Designing a minibinder for the cyanobacterial ribosomal silencing factor RsfS

Target sequence: MRDRDQLNQSSTIATNPEAQGESQRLAWTIAQAASELQAEDIVLLQVTEVSYLADYFILATGNSKTQVRAISDAIQAKVASQTQQHPVRMEGQAERNWILQDYGDAIAHILLPEEREFYNIEAFWGHAERIDFQST

Starting binder sequence: PDKEEVKRKAKEFADAVKKKKPENKIKINDVDVIAGFFEVLTERPASPLIGFIRKLLKSIEPFVKDNPELKEKHDILMEILDKIEEELKKALAQ

Structure prediction before any mutation:
């Protein structure tokens, strides 16, 4: 019995043949763009089984409002270039404390460090599979 | 609205929804989050948080629309969210 649970657990990004393959690529593209702009603490949460909102949340920290804007712009550019997708909704662009980009299947959060700690988005989905992003 | 009243209404809604769907816990995590997010929202509103909560409430609407008591609680939370958003917009337009 326990062995089947281990098998499912090992396929985090994986070989799932559903539309999650495309959402997985989208989430990876978002994380890569953030990494290229030197965002800190880039995390992907696979929330497909625990949230109706999306398949992935991607969180990244920018250390200034200027860097938060730059990360947000880089994500939009790379996602458009590689997947031809655009955000269906964005929030927080004017203040740049926290920018949310909603692509439907993936939601990106770019936050200042204090905002990320206070709002603590990732703790609310603590049971979701967590992937700390590493650039290849 | 009063901060404690908002938190109480969000928690009551979350608890009521969980009782109706005990076997669908995988998708119900969003319901537990609603109470927590309204608590944070009363402390420090932000446009991304409001948008996130709104998407949460809309995503669970299909699961509550057929129960009159759950639908009423859901509608009340949507109204509270709209009021908070209106107040935030006024503050930011300064």
């Amino acid at each position: 019995m326990r062995d089947r649970d281990q098998l499912n657990q090992s396929s985090t990004i994986a070989t799932n043949p559903e539309a999650q393959g495309e959402s997985q690529r989208l989430a990876w593209t978002i994380a890569q763009a953030a990494s290229e702009l030197q965002a800190e603490d880039i995390v992907l949460l696979q929330v497909t089984e625990v949230s109706y909102l999306a398949d992935y949340f991607i969180l990244a920290t920018g250390n200034s409002k200027t860097q938060v804007r730059a990360i947000s712009d880089a994500i939009q550019a790379k996602v458009a270039s590689q997947t031809q997708q655009h955000p269906v909704r964005m929030e927080g662009q004017a203040e740049r404390n926290w920018i949310l980009q909603d692509y439907g299947d993936a939601i990106a959060h770019i936050l200042l460090p204090e905002e990320r700690e206070f709002y603590n988005i990732e703790a609310f989905w603590g049971h979701a599979e967590r992937i700390d992003f590493q650039s290849t | 609205p009063d901060k404690e009243e908002v938190k109480r209404k969000a928690k009551e809604f979350a608890d009521a929804v969980k009782k109706k769907k005990p076997e669908n816990k995988i998708k119900i995590n969003d319901v537990d989050v609603i109470a927590g997010f309204f608590e944070v929202l009363t402390e420090r509103p932000a446009s991304p948080l409001i948008g996130f909560i709104r998407k949460l409430l809309k995503s669970i609407e299909p699961f509550v629309k057929d129960n009159p008591e759950l639908k009423e609680k859901h509608d009340i939370l949507m109204e509270i969210l709209d009021k908070i958003e209106e107040e935030l917009k006024k503050a930011l337009a300064q």

All structures and effects on binding described here are computed, and none has been measured.

1. What does P45->F/L49->V do to the starting binder? Loop residue P45 grazes target Y119, while L49 in helix 3 rests against target W98 and Y119. Predicted affinity falls sharply, and both edits are dropped. The new residues keep the same neighbours and binder A46 now meets Y119, but binder R44 loses its packing and backbone hydrogen bond to that tyrosine. A disturbed loop or a poorer fit from the shorter valine could be responsible.

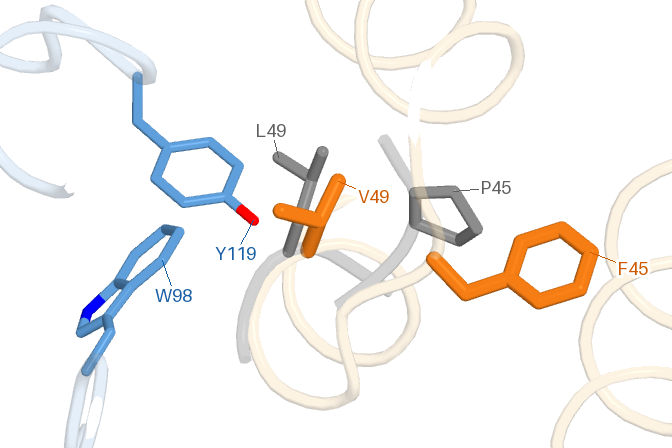
P45->F/L49->V beside target W98 and Y119, with old side chains gray, new ones orange and target residues blue. Throughout, dashed lines are the polar contacts of just the one model drawn; only those that persist from model to model count as bonds in the text.

2. How does F37->M/S47->F fare? F37 in helix 2 lies against target F124 and W125, and S47 in helix 3 only brushes target E91. The pair is predicted to be advantageous, and this design becomes the parent sequence for further edits. M37 keeps both aromatic partners, while F47 packs against target E95. Flexible methionine may fit the rings better, or phenylalanine may cover useful extra surface; the two effects cannot be separated.

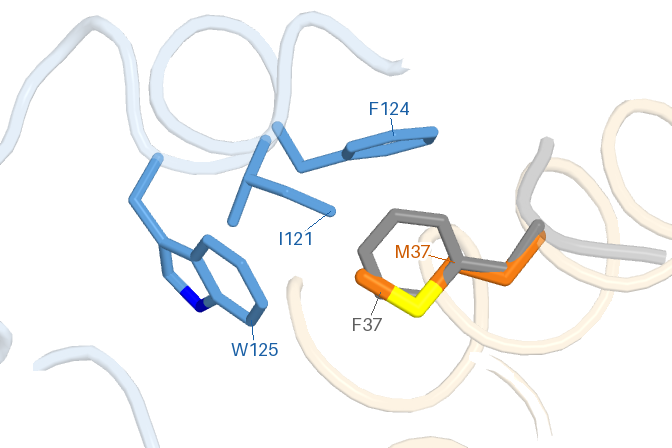
F37->M beside target I121, F124 and W125.

3. What follows from K25->I/D30->Y in helix 2? K25 skims target Y52, and D30 hydrogen-bonds to target S51 and the backbone of Y52. Predicted affinity hardly moves, so the parent sequence stays. I25 makes no lasting contact, while Y30 lies against target S51, Y52 and W125. The added packing may offset the lost hydrogen bonds.

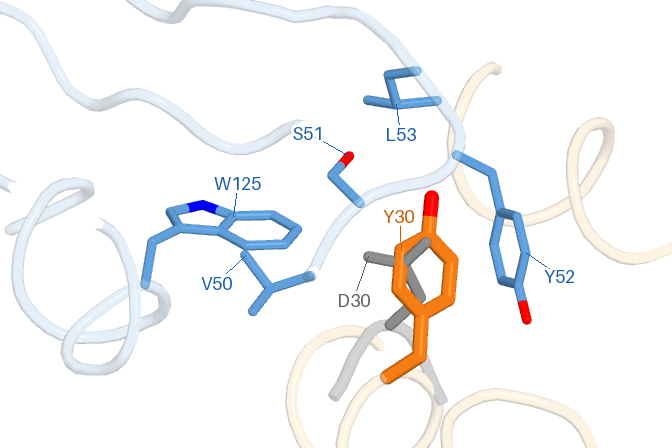
D30->Y among target V50, S51, Y52, L53 and W125.

4. Does N29->Q/V40->M, also in helix 2, make a difference? N29 hydrogen-bonds to the backbone of target F124, and V40 touches target Y119. The edits are predicted to be tolerated, with no gain, and are not kept. Q29 trades its bond for packing against target V50 and W125, and M40 adds contact with F124. There seems to be room for longer side chains, but little reward.

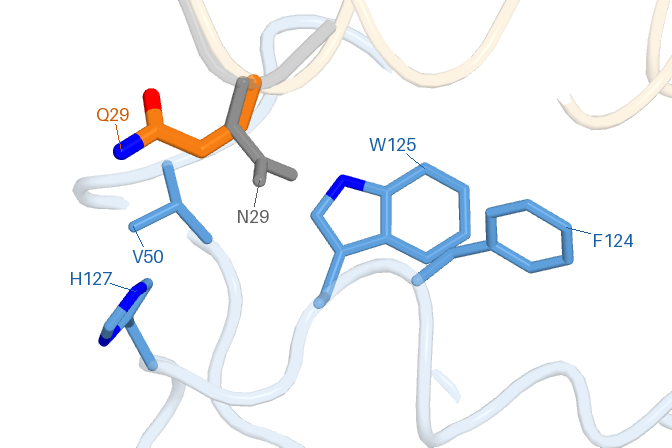
N29->Q near target V50, F124, W125 and H127.

5. What happens with R44->M/K55->G? Loop residue R44 forms salt bridges with target E114 and E115 and lies on F118 and Y119. K55 in helix 3 pairs with target D102 and touches L53 and I107. Predicted affinity holds level, and the parent sequence stands. M44 retains the aromatic contacts and the backbone bond to Y119, while G55 scarcely reaches the target. The salt bridges appear dispensable, perhaps because pairing charges costs them favorable contact with water.

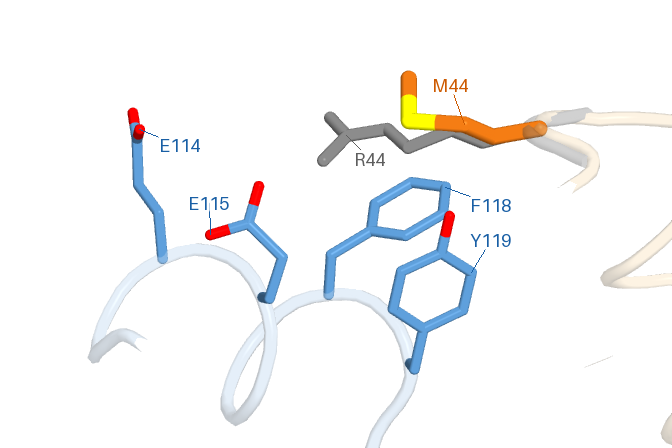
R44->M beside target E114, E115, F118 and Y119.

6. How does the binder respond to D30->G/R44->K? D30 bonds to target S51 and Y52, while R44 spans target E114, E115, F118 and Y119. This design is predicted to bind about as well as the parent sequence and is set aside. G30 has no stable contact, suggesting that the aspartate is not essential. K44 keeps the E115 salt bridge, both rings and the backbone bond, so its long chain probably stands in for arginine.

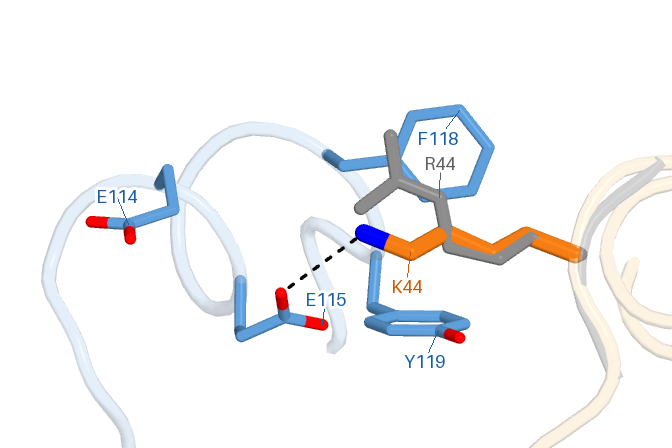
R44->K beside target E114, E115, F118 and Y119.

7. What does D30->Y do alone? It replaces the helix 2 aspartate that hydrogen-bonds to target S51 and Y52. Predicted affinity is essentially unchanged, and the edit is not carried forward. Y30 again meets target S51, Y52 and W125, while binder L56 and I60 gain contacts with W125 and Y52, respectively. Polar bonding and aromatic packing seem to be worth about the same here.

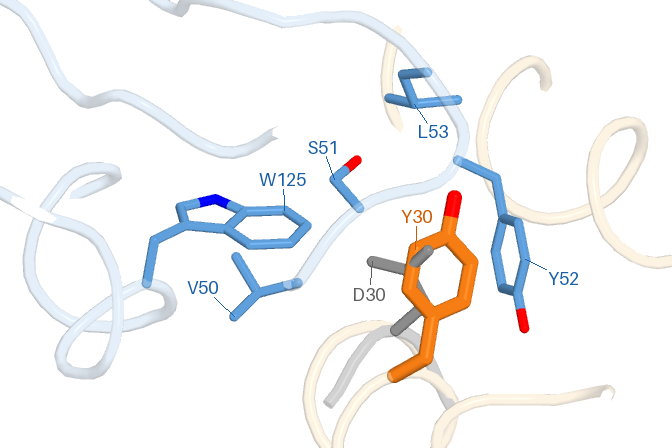
D30->Y with target V50, S51, Y52, L53 and W125.

8. What is the effect of V33->I/R44->V? V33 in helix 2 sits against target F124 and W125, and R44 covers target F118 and Y119 while pairing with E114 and E115. The combination is predicted to be damaging and is discarded. I33 keeps its partners. V44 retains F118 and the backbone bond but loses the salt bridges and the packing against Y119. Since uncharged methionine is tolerated in design 5, valine's short reach is a likelier cause than lost charge, though crowding by I33 remains possible.

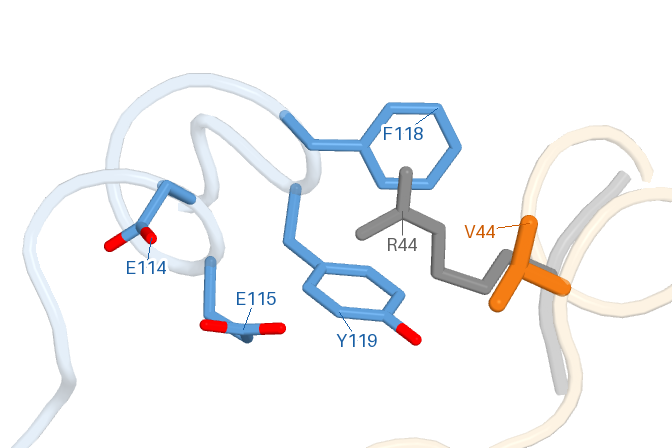
R44->V beside target E114, E115, F118 and Y119.

9. Does L92->A matter? L92, in helix 4, leans on target E95. The edit is predicted to be neutral, leaving the parent sequence in place. A92 makes only glancing contact with E95, so the leucine probably contributes little.

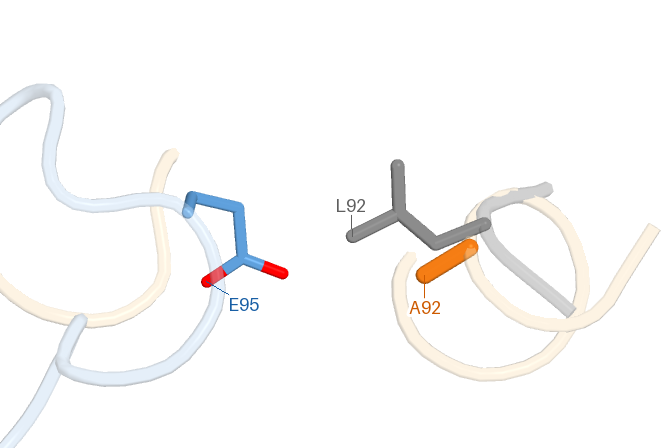
L92->A next to target E95.

10. What comes of A46->L/L49->R? Loop residue A46 lightly touches target W98 and Y119, and L49 nestles against both. Predicted affinity falls steeply, and the pair is rejected. L46 has no steady partner. R49 contacts target E91 and W98 and bonds to the W98 backbone, but leaves Y119. Binder R44 also loses its backbone bond to Y119, and binder P48 comes away from target E91 and G92. A long, charged side chain probably suits this aromatic patch poorly, although L46 may share the blame.

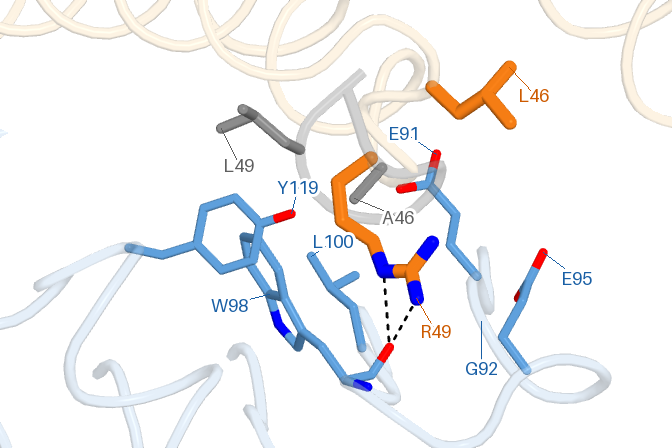
A46->L/L49->R among target E91, G92, E95, W98, L100 and Y119.

11. How does K55->L compare with the parent sequence? K55 runs along target L53 and I107 and forms a salt bridge with D102. Predicted affinity rises, and the edit is kept. L55 packs against target L53, R89 and D102, while binder L56 gains target W125 and binder S59 gains L53. Leucine plausibly supplies nonpolar packing without the cost of burying a charge. That fits design 5, where glycine gives up both charge and packing and the pair of edits comes out even.

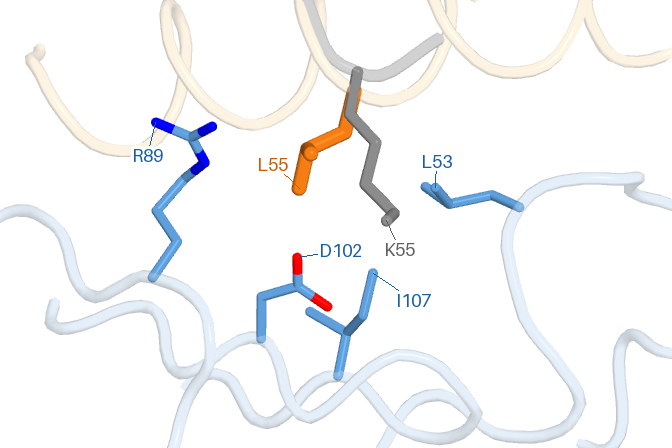
K55->L among target L53, R89, D102 and I107.

12. What does the charge reversal K58->E bring? K58 in helix 3 now sits near target R89, which is also positive. Predicted affinity stays about the same, so lysine remains. E58 forms a salt bridge with R89, but binder E85 ends up near the similarly negative target E91. These effects may cancel, or water may screen both.

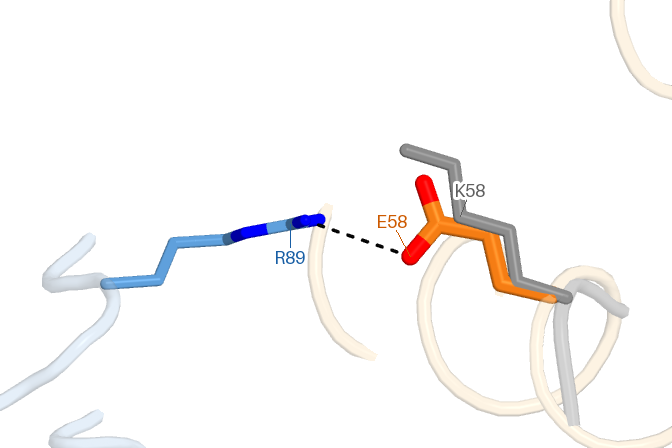
K58->E next to target R89.

13. Where does A46->I lead? The loop alanine just reaches target W98 and Y119. The edit is predicted to be tolerated without benefit and is not adopted. I46 packs against both rings, so the added contact does not explain the flat result. Room for a larger residue here hints that R49 is the main problem in design 10.

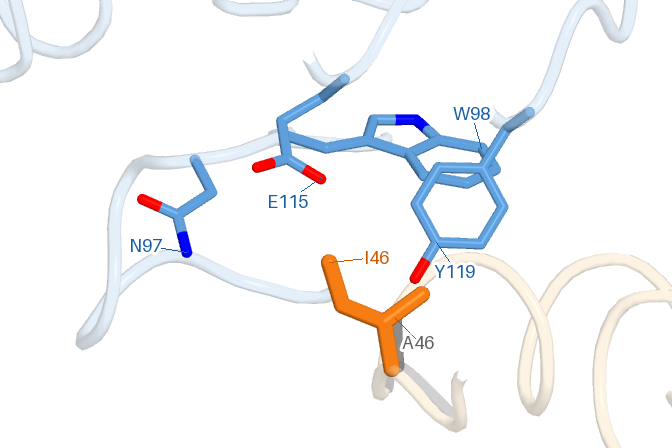
A46->I near target N97, W98, E115 and Y119.

14. Does N29->D change anything? In the current parent sequence, N29 only skirts target V50, F124, W125 and H127. There is no clear shift in predicted affinity, and asparagine stays. D29 faintly touches V50 and H127, suggesting an edge position where a charge can remain in water.

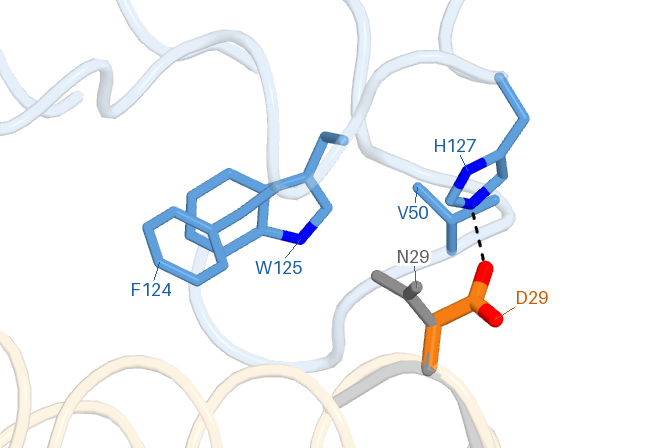
N29->D near target V50, F124, W125 and H127.

15. What about K25->L/S59->W? The backbone of K25 hydrogen-bonds to target Y52, and S59 in helix 3 touches target Y52 and L53. The pair is predicted to be neutral and is left out. L25 lies against Y52, and W59 keeps both of serine's partners. Binder L55 and L56, however, lose target D102 and W125, respectively, so the extra bulk may simply redistribute contact.

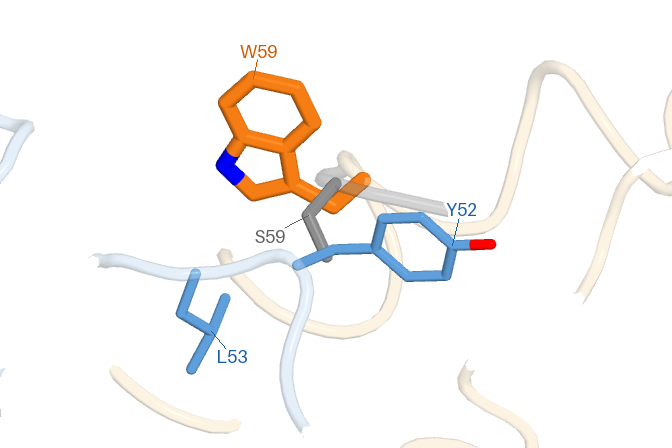
S59->W beside target Y52 and L53.

16. How does K27->L turn out? K27 in helix 2 hydrogen-bonds to the target backbone at T48 and S51 and lies along E49 through Y52. The edit is predicted to be advantageous and joins the parent sequence. L27 itself only grazes Y52, but binder N24 now packs against and hydrogen-bonds to that tyrosine, and binder I26 meets target E49. The leucine's own contacts do not explain the gain; removing lysine may let its neighbours settle against this target loop.

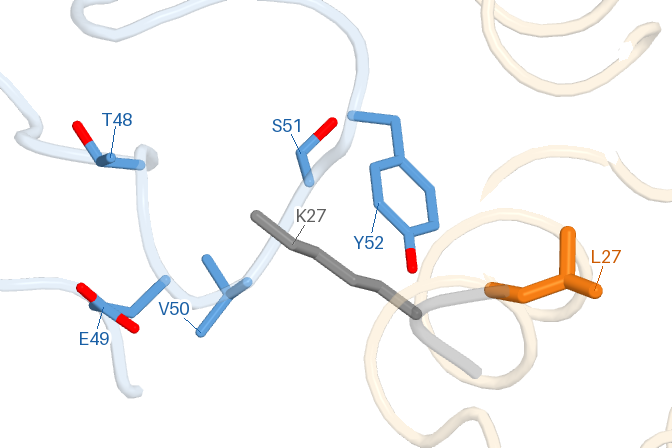
K27->L beside target T48, E49, V50, S51 and Y52.

Design 16 is the best overall. It carries K27->L/F37->M/S47->F/K55->L, its interface is modelled with confidence, and its predicted affinity is far above that of the starting binder.

Final sequence: PDKEEVKRKAKEFADAVKKKKPENKILINDVDVIAGMFEVLTERPAFPLIGFIRLLLKSIEPFVKDNPELKEKHDILMEILDKIEEELKKALAQ

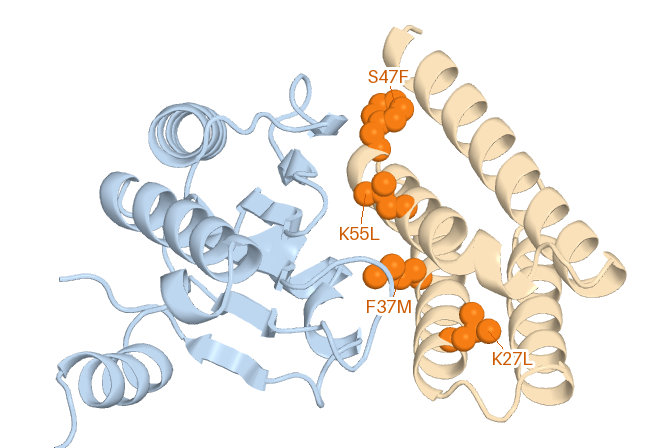
The whole final complex, with the target pale blue, the binder pale orange and side chains that differ from the start shown as orange spheres.

The predictions favor a binder that covers the aromatic and aliphatic surface of RsfS with nonpolar side chains. Binder V33 and M37 meet target F124 and W125, while binder P48 and L49 cover target W98, with F47 nearby on target E95. The benefit of M37 and F47 is seen only as a pair. Binder F52, never varied, lies among target L53, F57, L100, H109 and W125. Leucine is preferred to lysine at binder positions 27 and 55. Position 44 appears to need a long side chain, such as arginine, lysine or methionine, that reaches target F118 and Y119 while the backbone bonds to Y119.

The predictions argue against disturbing the packing around target Y119. Valine or arginine at binder position 49 and valine at 44 are best avoided, although each is seen only alongside another edit. Binder positions 25, 29, 30, 40, 58, 59 and 92 accept the changes tried, and an extra salt bridge or larger side chain there brings no clear rise in predicted affinity.